Q: How does a nanobody grip a site where greasy helical side chains lie beside polar and charged loops? The target is a DUF6894 domain-containing protein from Methylobacterium.

Target sequence: MRSRRLSIGAVMPRYFFHVFDSDACHDHEGKELPNWQAAQVVAILHMGTILQNNAAEISVGDDWHMDVMNETGILLFRLDFSIVRSAILDQISNKYIYLDSNNKDL

Starting nanobody: EVQLVESGGGLVQPGGSLRLSCAASGRTLSDYDMAWFRQAPGQEREFVAGIKAFFSYPLYADSVRGRFTNSRDNSKNTLYLQMNSLRAEDTAVYYCAAAEDDLYELIMSASYFDYWGQGTLVTVSS

Predicted complex (target, then binder):
Amino acid sequence: MRSRRLSIGAVMPRYFFHVFDSDACHDHEGKELPNWQAAQVVAILHMGTILQNNAAEISVGDDWHMDVMNETGILLFRLDFSIVRSAILDQISNKYIYLDSNNKDL
Amino acid sequence: EVQLVESGGGLVQPGGSLRLSCAASGRTLSDYDMAWFRQAPGQEREFVAGIKAFFSYPLYADSVRGRFTNSRDNSKNTLYLQMNSLRAEDTAVYYCAAAEDDLYELIMSASYFDYWGQGTLVTVSS
């Protein structure tokens, strides 16, 4: 769905999509969308694009979020992304590193 | 209708840099998904870098990530590709492409794009 300008005399709300990973990426332009439900769809699609394009560089333990705000600066909702490292992953990684350095058998 | 003209190609040594420009006329680029594709002889056109119209978010092929920077200057109606740390395998004709934005398209496929420039040759050799 593409962004569309309404007819003369109508004002569509504007929404801002701020990304916060290791750096803050503030959305200074925003997008005119018909309602907050459309902004939610846009936020989800944008998150998907970021994830797909950066999948090879995202690491276990990374987290970041996207804040969706209206034009008065009120936070409407947040999308969180995280990859949570489990204790078993740490044990498996340490075991393979130790075995690989001292023992070449399976 | 959008017309795109690439420039900035040339011969450069490995490790060198070039900056490509894509000047647009006919329409303002701010509502367009834009991308750079490249094609080496005997190969299919391949995605290099893109910018989604929404958010002006840059996208990169894995082979160029960290070396190339895609950016857009709306006041000059121009898309730029800064290419650093060039390698022999970067040798290709580079094309600029545009399509009206579509929220559901990921802009990595050449078939998505309606408007194409004529290309600019980049040669990386010692």

A: It has to cover the nonpolar surface while finding partners for the polar groups it buries. At the start, binder F55, Y57 and L59 in CDR2 lie along the target helix from V42 to N53. Binder L103 and Y104 in CDR3 touch target L45, and framework R65 forms a salt bridge with target E57. Numbering is sequential along each chain, not by an antibody scheme. None of these binders has been made or assayed, so every structure and outcome is a prediction.

Q: Each variant is compared with the best design so far, its parent. What happens with K to L at position 52, S to R at 56, Y to L at 57 and L to M at 103?

A: The variant is computed to be unfavorable. In the parent, Y57 rests on target H46 and I50, and L103 on target L45, while binder K52 and S56 make little contact. The variant has no reliable pose, so the cause is unclear.

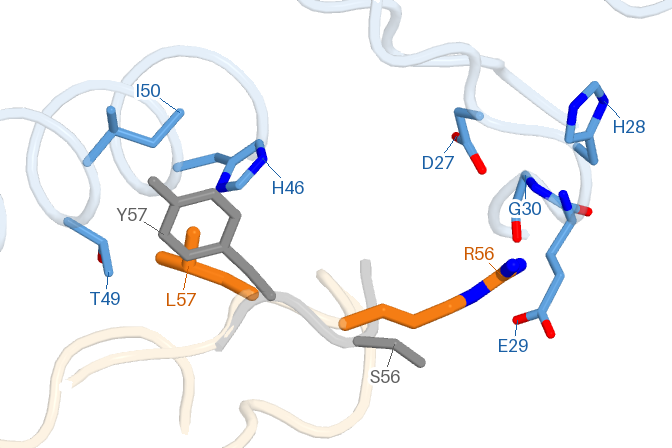
Y to L at position 57 and S to R at 56 near target D27, H46 and I50, with old side chains gray, new ones orange and target residues blue. Throughout, dashed lines are the polar contacts of just the one model drawn; only those that persist from model to model count as bonds in the text.

Q: What about F to I at position 55, L to V at 59 and E to P at 100?

A: These substitutions are expected to hurt. Binder F55 covers target V42 and H46, L59 covers target T49 and N53, and binder E100 has no stable partner. Smaller side chains may cover the helix less well, but no dependable pose confirms this.

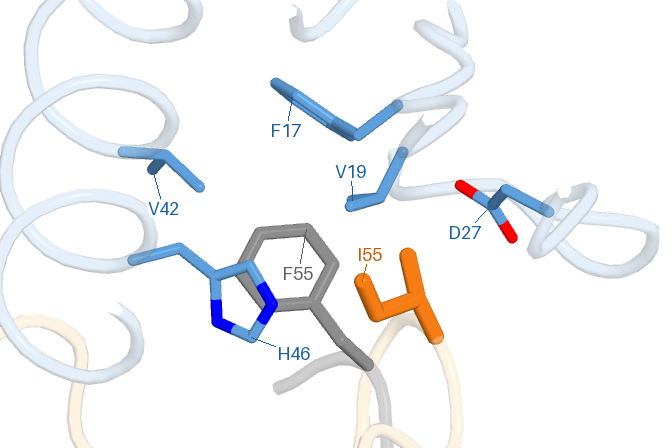
F to I at position 55, with target F17, V42 and H46.

Q: And L to E at position 103 with Y to I at 112?

A: The pair is predicted to be advantageous, and this variant becomes the parent. The pose shifts, and binder residue 103 leaves target L45 for K31, L33 and V42, forming a salt bridge to K31 and a backbone hydrogen bond to H46. Binder F54 gains target F17 and G30, while L106 loses target Q52. Position 112 has no steady contact either way, so the glutamate is the likelier contributor.

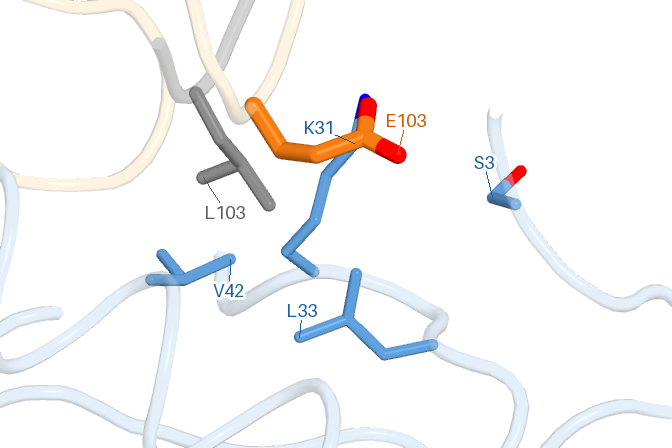
L to E at position 103, with target K31, L33 and V42.

Q: What follows from K to R at position 52, D to Q at 101, E to L at 103 and M to F at 108?

A: This set is computed to be strongly favorable, and all four carry forward. Binder residue 52 trades packing on target H46 for a hydrogen bond to T49. Both CDR3 salt bridges to target K31 go, but Q101 hydrogen-bonds to it, and the restored L103 covers nonpolar target V42 and L45. Binder F108 has no steady contact here. Elsewhere, binder Y57 bonds to target N54, and framework R72 and N74 engage target E29. The credit cannot be divided among the four.

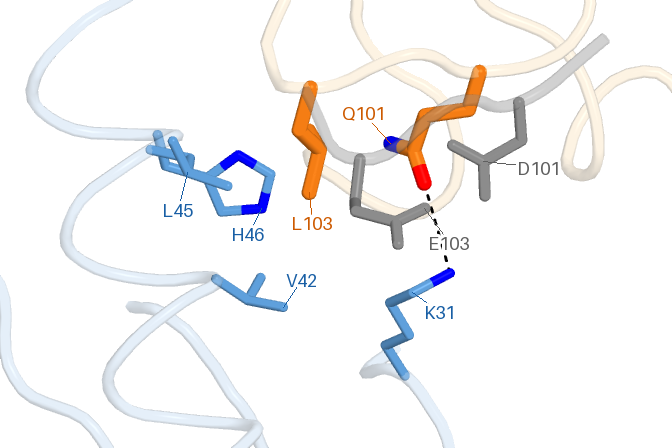
E to L at position 103 and D to Q at 101, with target K31, V42 and L45.

Q: How about S to G at position 56, L to Y at 103 and L to N at 106?

A: They are predicted to be severely damaging. The parent's S56 only grazes a target loop, but its L103 sits on target V42 and L45, and its L106 on target G48 and Q52. Tyrosine may be too bulky at 103, though the variant cannot be placed with confidence.

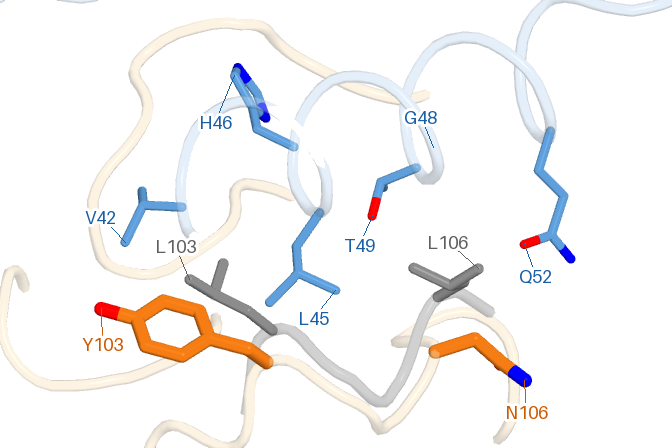
L to Y at position 103 and L to N at 106, with target V42, L45 and Q52.

Q: What of S to V at position 30 with L to F at 59?

A: That is expected to hurt badly. Binder V30 now meets target E29, and F59 adds target I50 to T49 and N53. However, binder F55 loses target V19 and I50, and Y60 loses its backbone bond to target N53. The larger ring may gain its contact at its neighbors' expense.

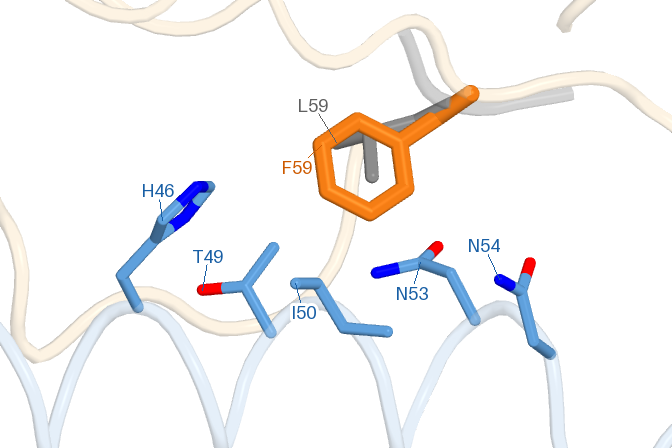
L to F at position 59, with target T49, I50 and N53.

Q: And F to Y at position 54, L to S at 103 and I to P at 107?

A: The result is computed to be highly unfavorable. Either ring at binder 54 lies against target K31, but S103 gives up target V42 and L45, and P107 hardly reaches target Q52. Binder Q101 also loses its bond to target K31. Serine is probably too small and polar to cover that patch.

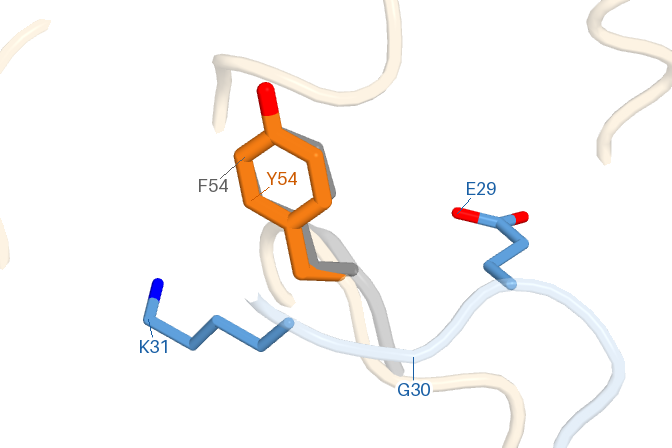
F to Y at position 54, with target E29, G30 and K31.

Q: What comes of Q to D at position 101, L to I at 103, L to P at 106 and I to T at 107?

A: Together they are predicted to be very damaging. Binder 101 loses target K31, 103 keeps target L45 but not V42, 106 keeps target Q52 but not G48, and 107 only brushes Q52. Binder S56 gains a bond to target D27, while Y57 loses one to target N54. Several small losses seem to add up.

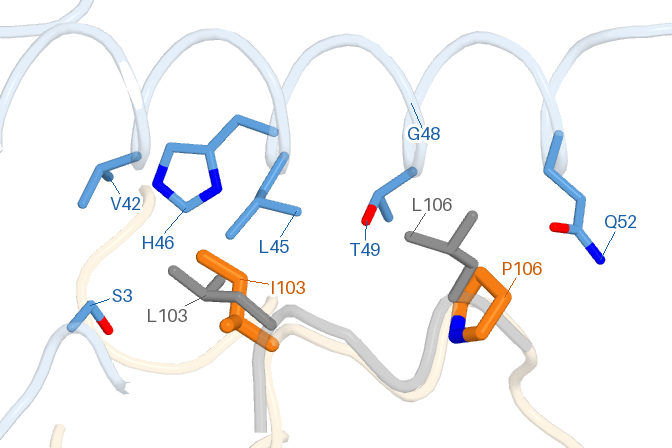
L to I at position 103 and L to P at 106, with target V42, L45 and Q52.

Q: How does a variant fare with F to L at position 55, S to G at 56, Y to F at 57 and L to N at 106?

A: It is computed to be strongly unfavorable, with no trustworthy pose. The parent's F55 nestles among target F17, V19, H46 and I50, and its Y57 hydrogen-bonds to target D21 and N54. Losing the ring at 55 and the hydroxyl at 57 plausibly undermines both.

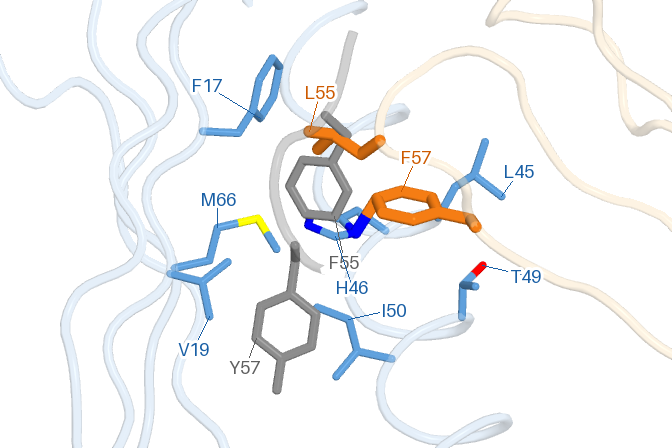
F to L at position 55 and Y to F at 57, with target F17, V19 and I50.

Q: What about F to E at position 55, L to V at 59, Y to I at 104 and I to Y at 107?

A: These are expected to hurt greatly. All four parent residues touch the target, including Y104 at target L45 and I107 at target Q52. The new contacts are uncertain, but burying a charge in the largely nonpolar surroundings of binder 55 is likely costly.

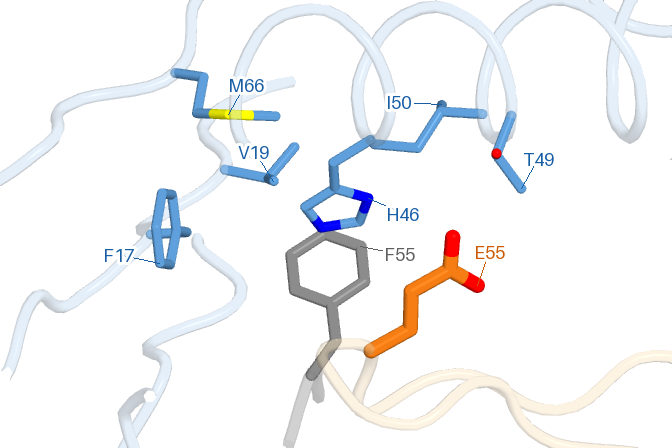
F to E at position 55, with target F17, V19, H46 and I50.

Q: And F to N at position 55, Y to S at 57, Q to R at 101 and I to V at 107?

A: The combination is predicted to be highly damaging, and no clear pose emerges. Small polar side chains probably cannot replace two rings covering target V19 and I50. Arginine at binder 101 could also repel target K31, the glutamine's partner.

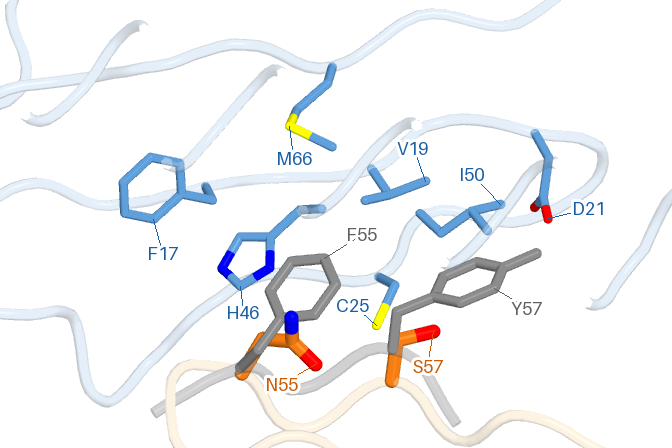
Y to S at position 57 and F to N at 55, with target V19, D21 and I50.

Q: What happens with L to I at position 29, F to W at 55 and L to N at 106?

A: This is expected to help, and the variant becomes the parent. Binder W55 keeps target F17, H46 and I50, exchanges V19 for D27, and hydrogen-bonds to the F17 backbone. Binder S56 also bonds to target D27. Binder I29 makes no steady contact, while N106 and I107 ease away from target Q52. Tryptophan offers an aromatic surface plus an NH donor, which may explain the gain, although it is not isolated.

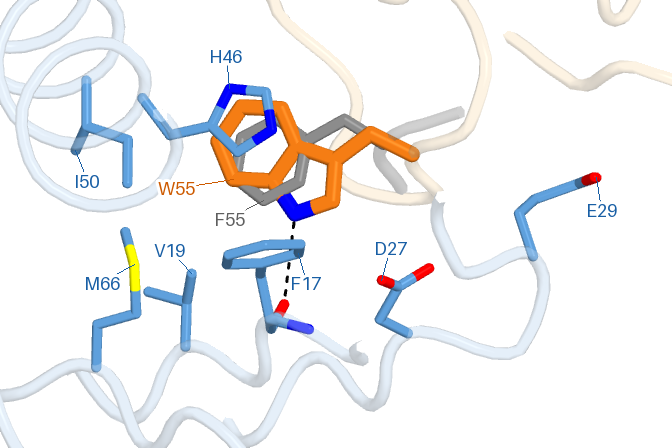
F to W at position 55, with target F17, D27, H46 and I50.

Q: How about L to D at position 59 with I to R at 107?

A: That pair is computed to be very unfavorable. Binder L59 lies against target T49 and N53, whereas I107 only skims target T49. Putting a charge in the leucine's place is the likelier problem, though there is no reliable pose to check.

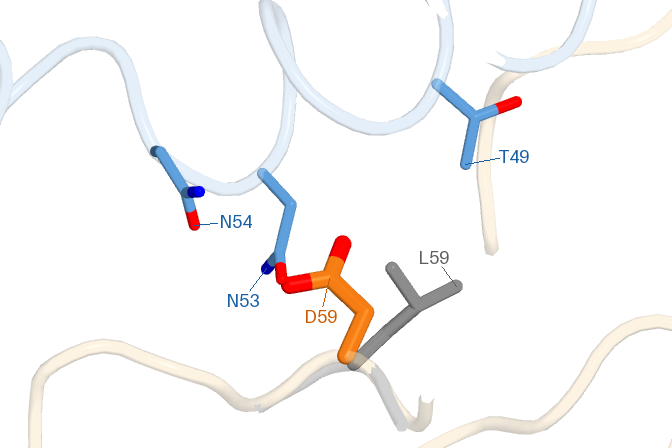
L to D at position 59, with target T49, N53 and N54.

Q: And F to K at position 54, W to L at 55 and Y to K at 57?

A: They are predicted to be severely damaging, leaving the pose unresolved. Three binder rings go, along with the groups that bond to target F17, D21 and N54. Lysine at binder 54 may also repel target K31, where the phenylalanine rests.

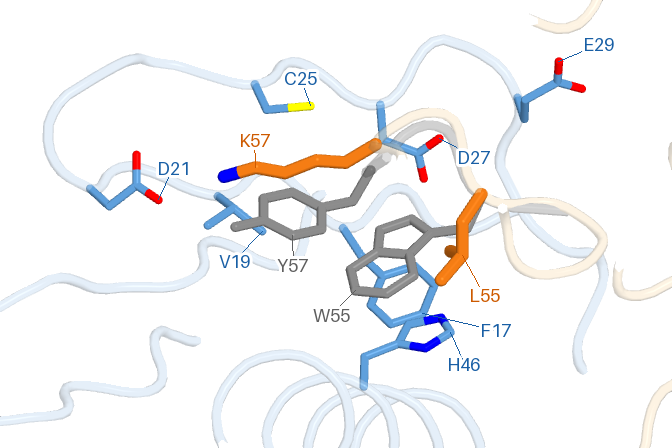
W to L at position 55 and Y to K at 57, with target F17, V19 and D21.

Q: What of W to L at position 55, L to W at 103 and F to H at 108?

A: This set is expected to hurt considerably. In this parent, L103 fits against target V42, L45 and H46, and F108 against target T49, Q52 and N53. Leucine at 55 cannot supply tryptophan's hydrogen bond, and tryptophan may crowd position 103, but the variant's placement is uncertain.

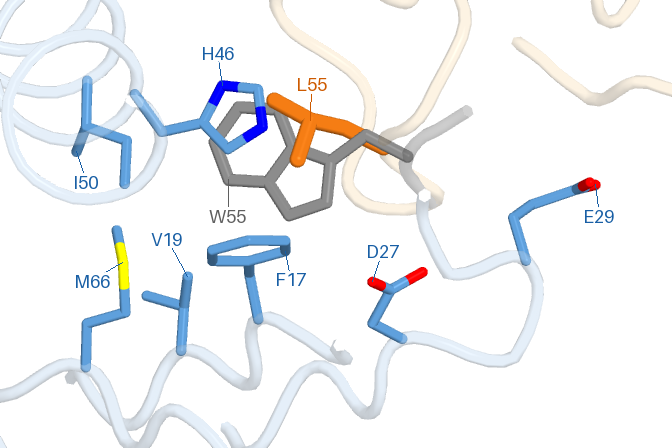
W to L at position 55, with target F17, D27, H46 and I50.

Q: What about L to I at position 59 with N to E at 106?

A: The variant is computed to be strongly unfavorable and has no convincing pose. Binder N106 scarcely touches target Q52, while L59 contacts target T49 and N53. Isoleucine branches nearer the backbone and may fit poorly, although the new charge could also matter.

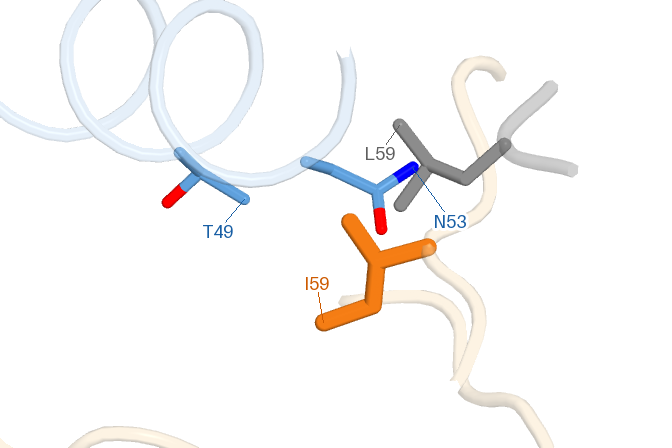
L to I at position 59, with target T49 and N53.

Q: And F to P at position 54, L to M at 59 and F to L at 108?

A: These are predicted to be very damaging. Binder M59 keeps target T49 and N53, but residue 54 moves from target K31 to E29, and L108 merely grazes target N53. Binder W55 gains target V42 and a bond to D27, yet loses I50 and the F17 backbone bond. Proline may distort CDR2.

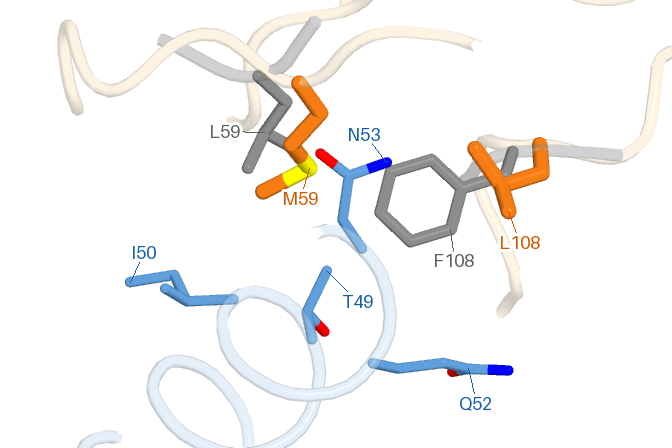
L to M at position 59 and F to L at 108, with target T49, Q52 and N53.

Q: Which design comes out best overall?

A: The parent carrying W55, which is computed to be far more favorable than the start. It differs from the start by having I29, R52, W55, Q101, N106, F108 and I112, and its interface is predicted with confidence.

Final nanobody: EVQLVESGGGLVQPGGSLRLSCAASGRTISDYDMAWFRQAPGQEREFVAGIRAFWSYPLYADSVRGRFTNSRDNSKNTLYLQMNSLRAEDTAVYYCAAAEQDLYENIFSASIFDYWGQGTLVTVSS

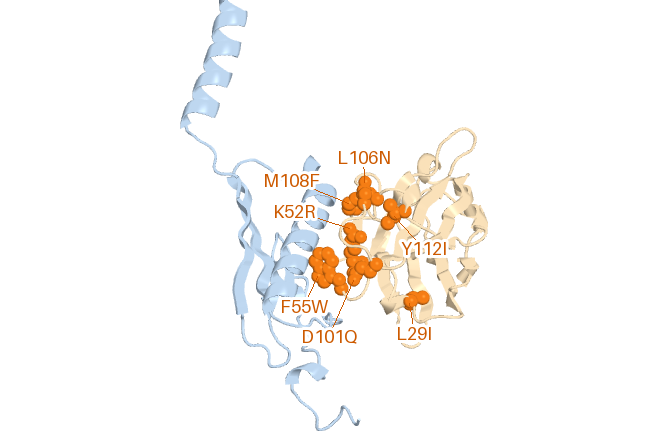
The whole final complex, with the target pale blue, the binder pale orange and side chains that differ from the start as orange spheres.

Q: What does this target want from a binder?

A: The predictions favor CDR2 aromatics that both pack and hydrogen-bond: W55 among target F17, H46 and I50, and Y57 over target V19 and I50, bonding to D21 and N54. Along the helix they favor leucine at 59 against target T49 and N53, leucine at 103 against target V42 and L45, and phenylalanine at 108. Glutamate at 103 can also be accommodated, in a shifted pose.

Around this core, binder F54 and Q101 meet target K31, R52 bonds to target T49, and S56 to target D27, while framework R65 and R72 pair with target E57 and E29. The predictions argue against nonaromatic residues at 55 or 57, replacing L59 even with a similar side chain, and prolines in the contacting loops. Because the substitutions come in groups, each preference remains an inference.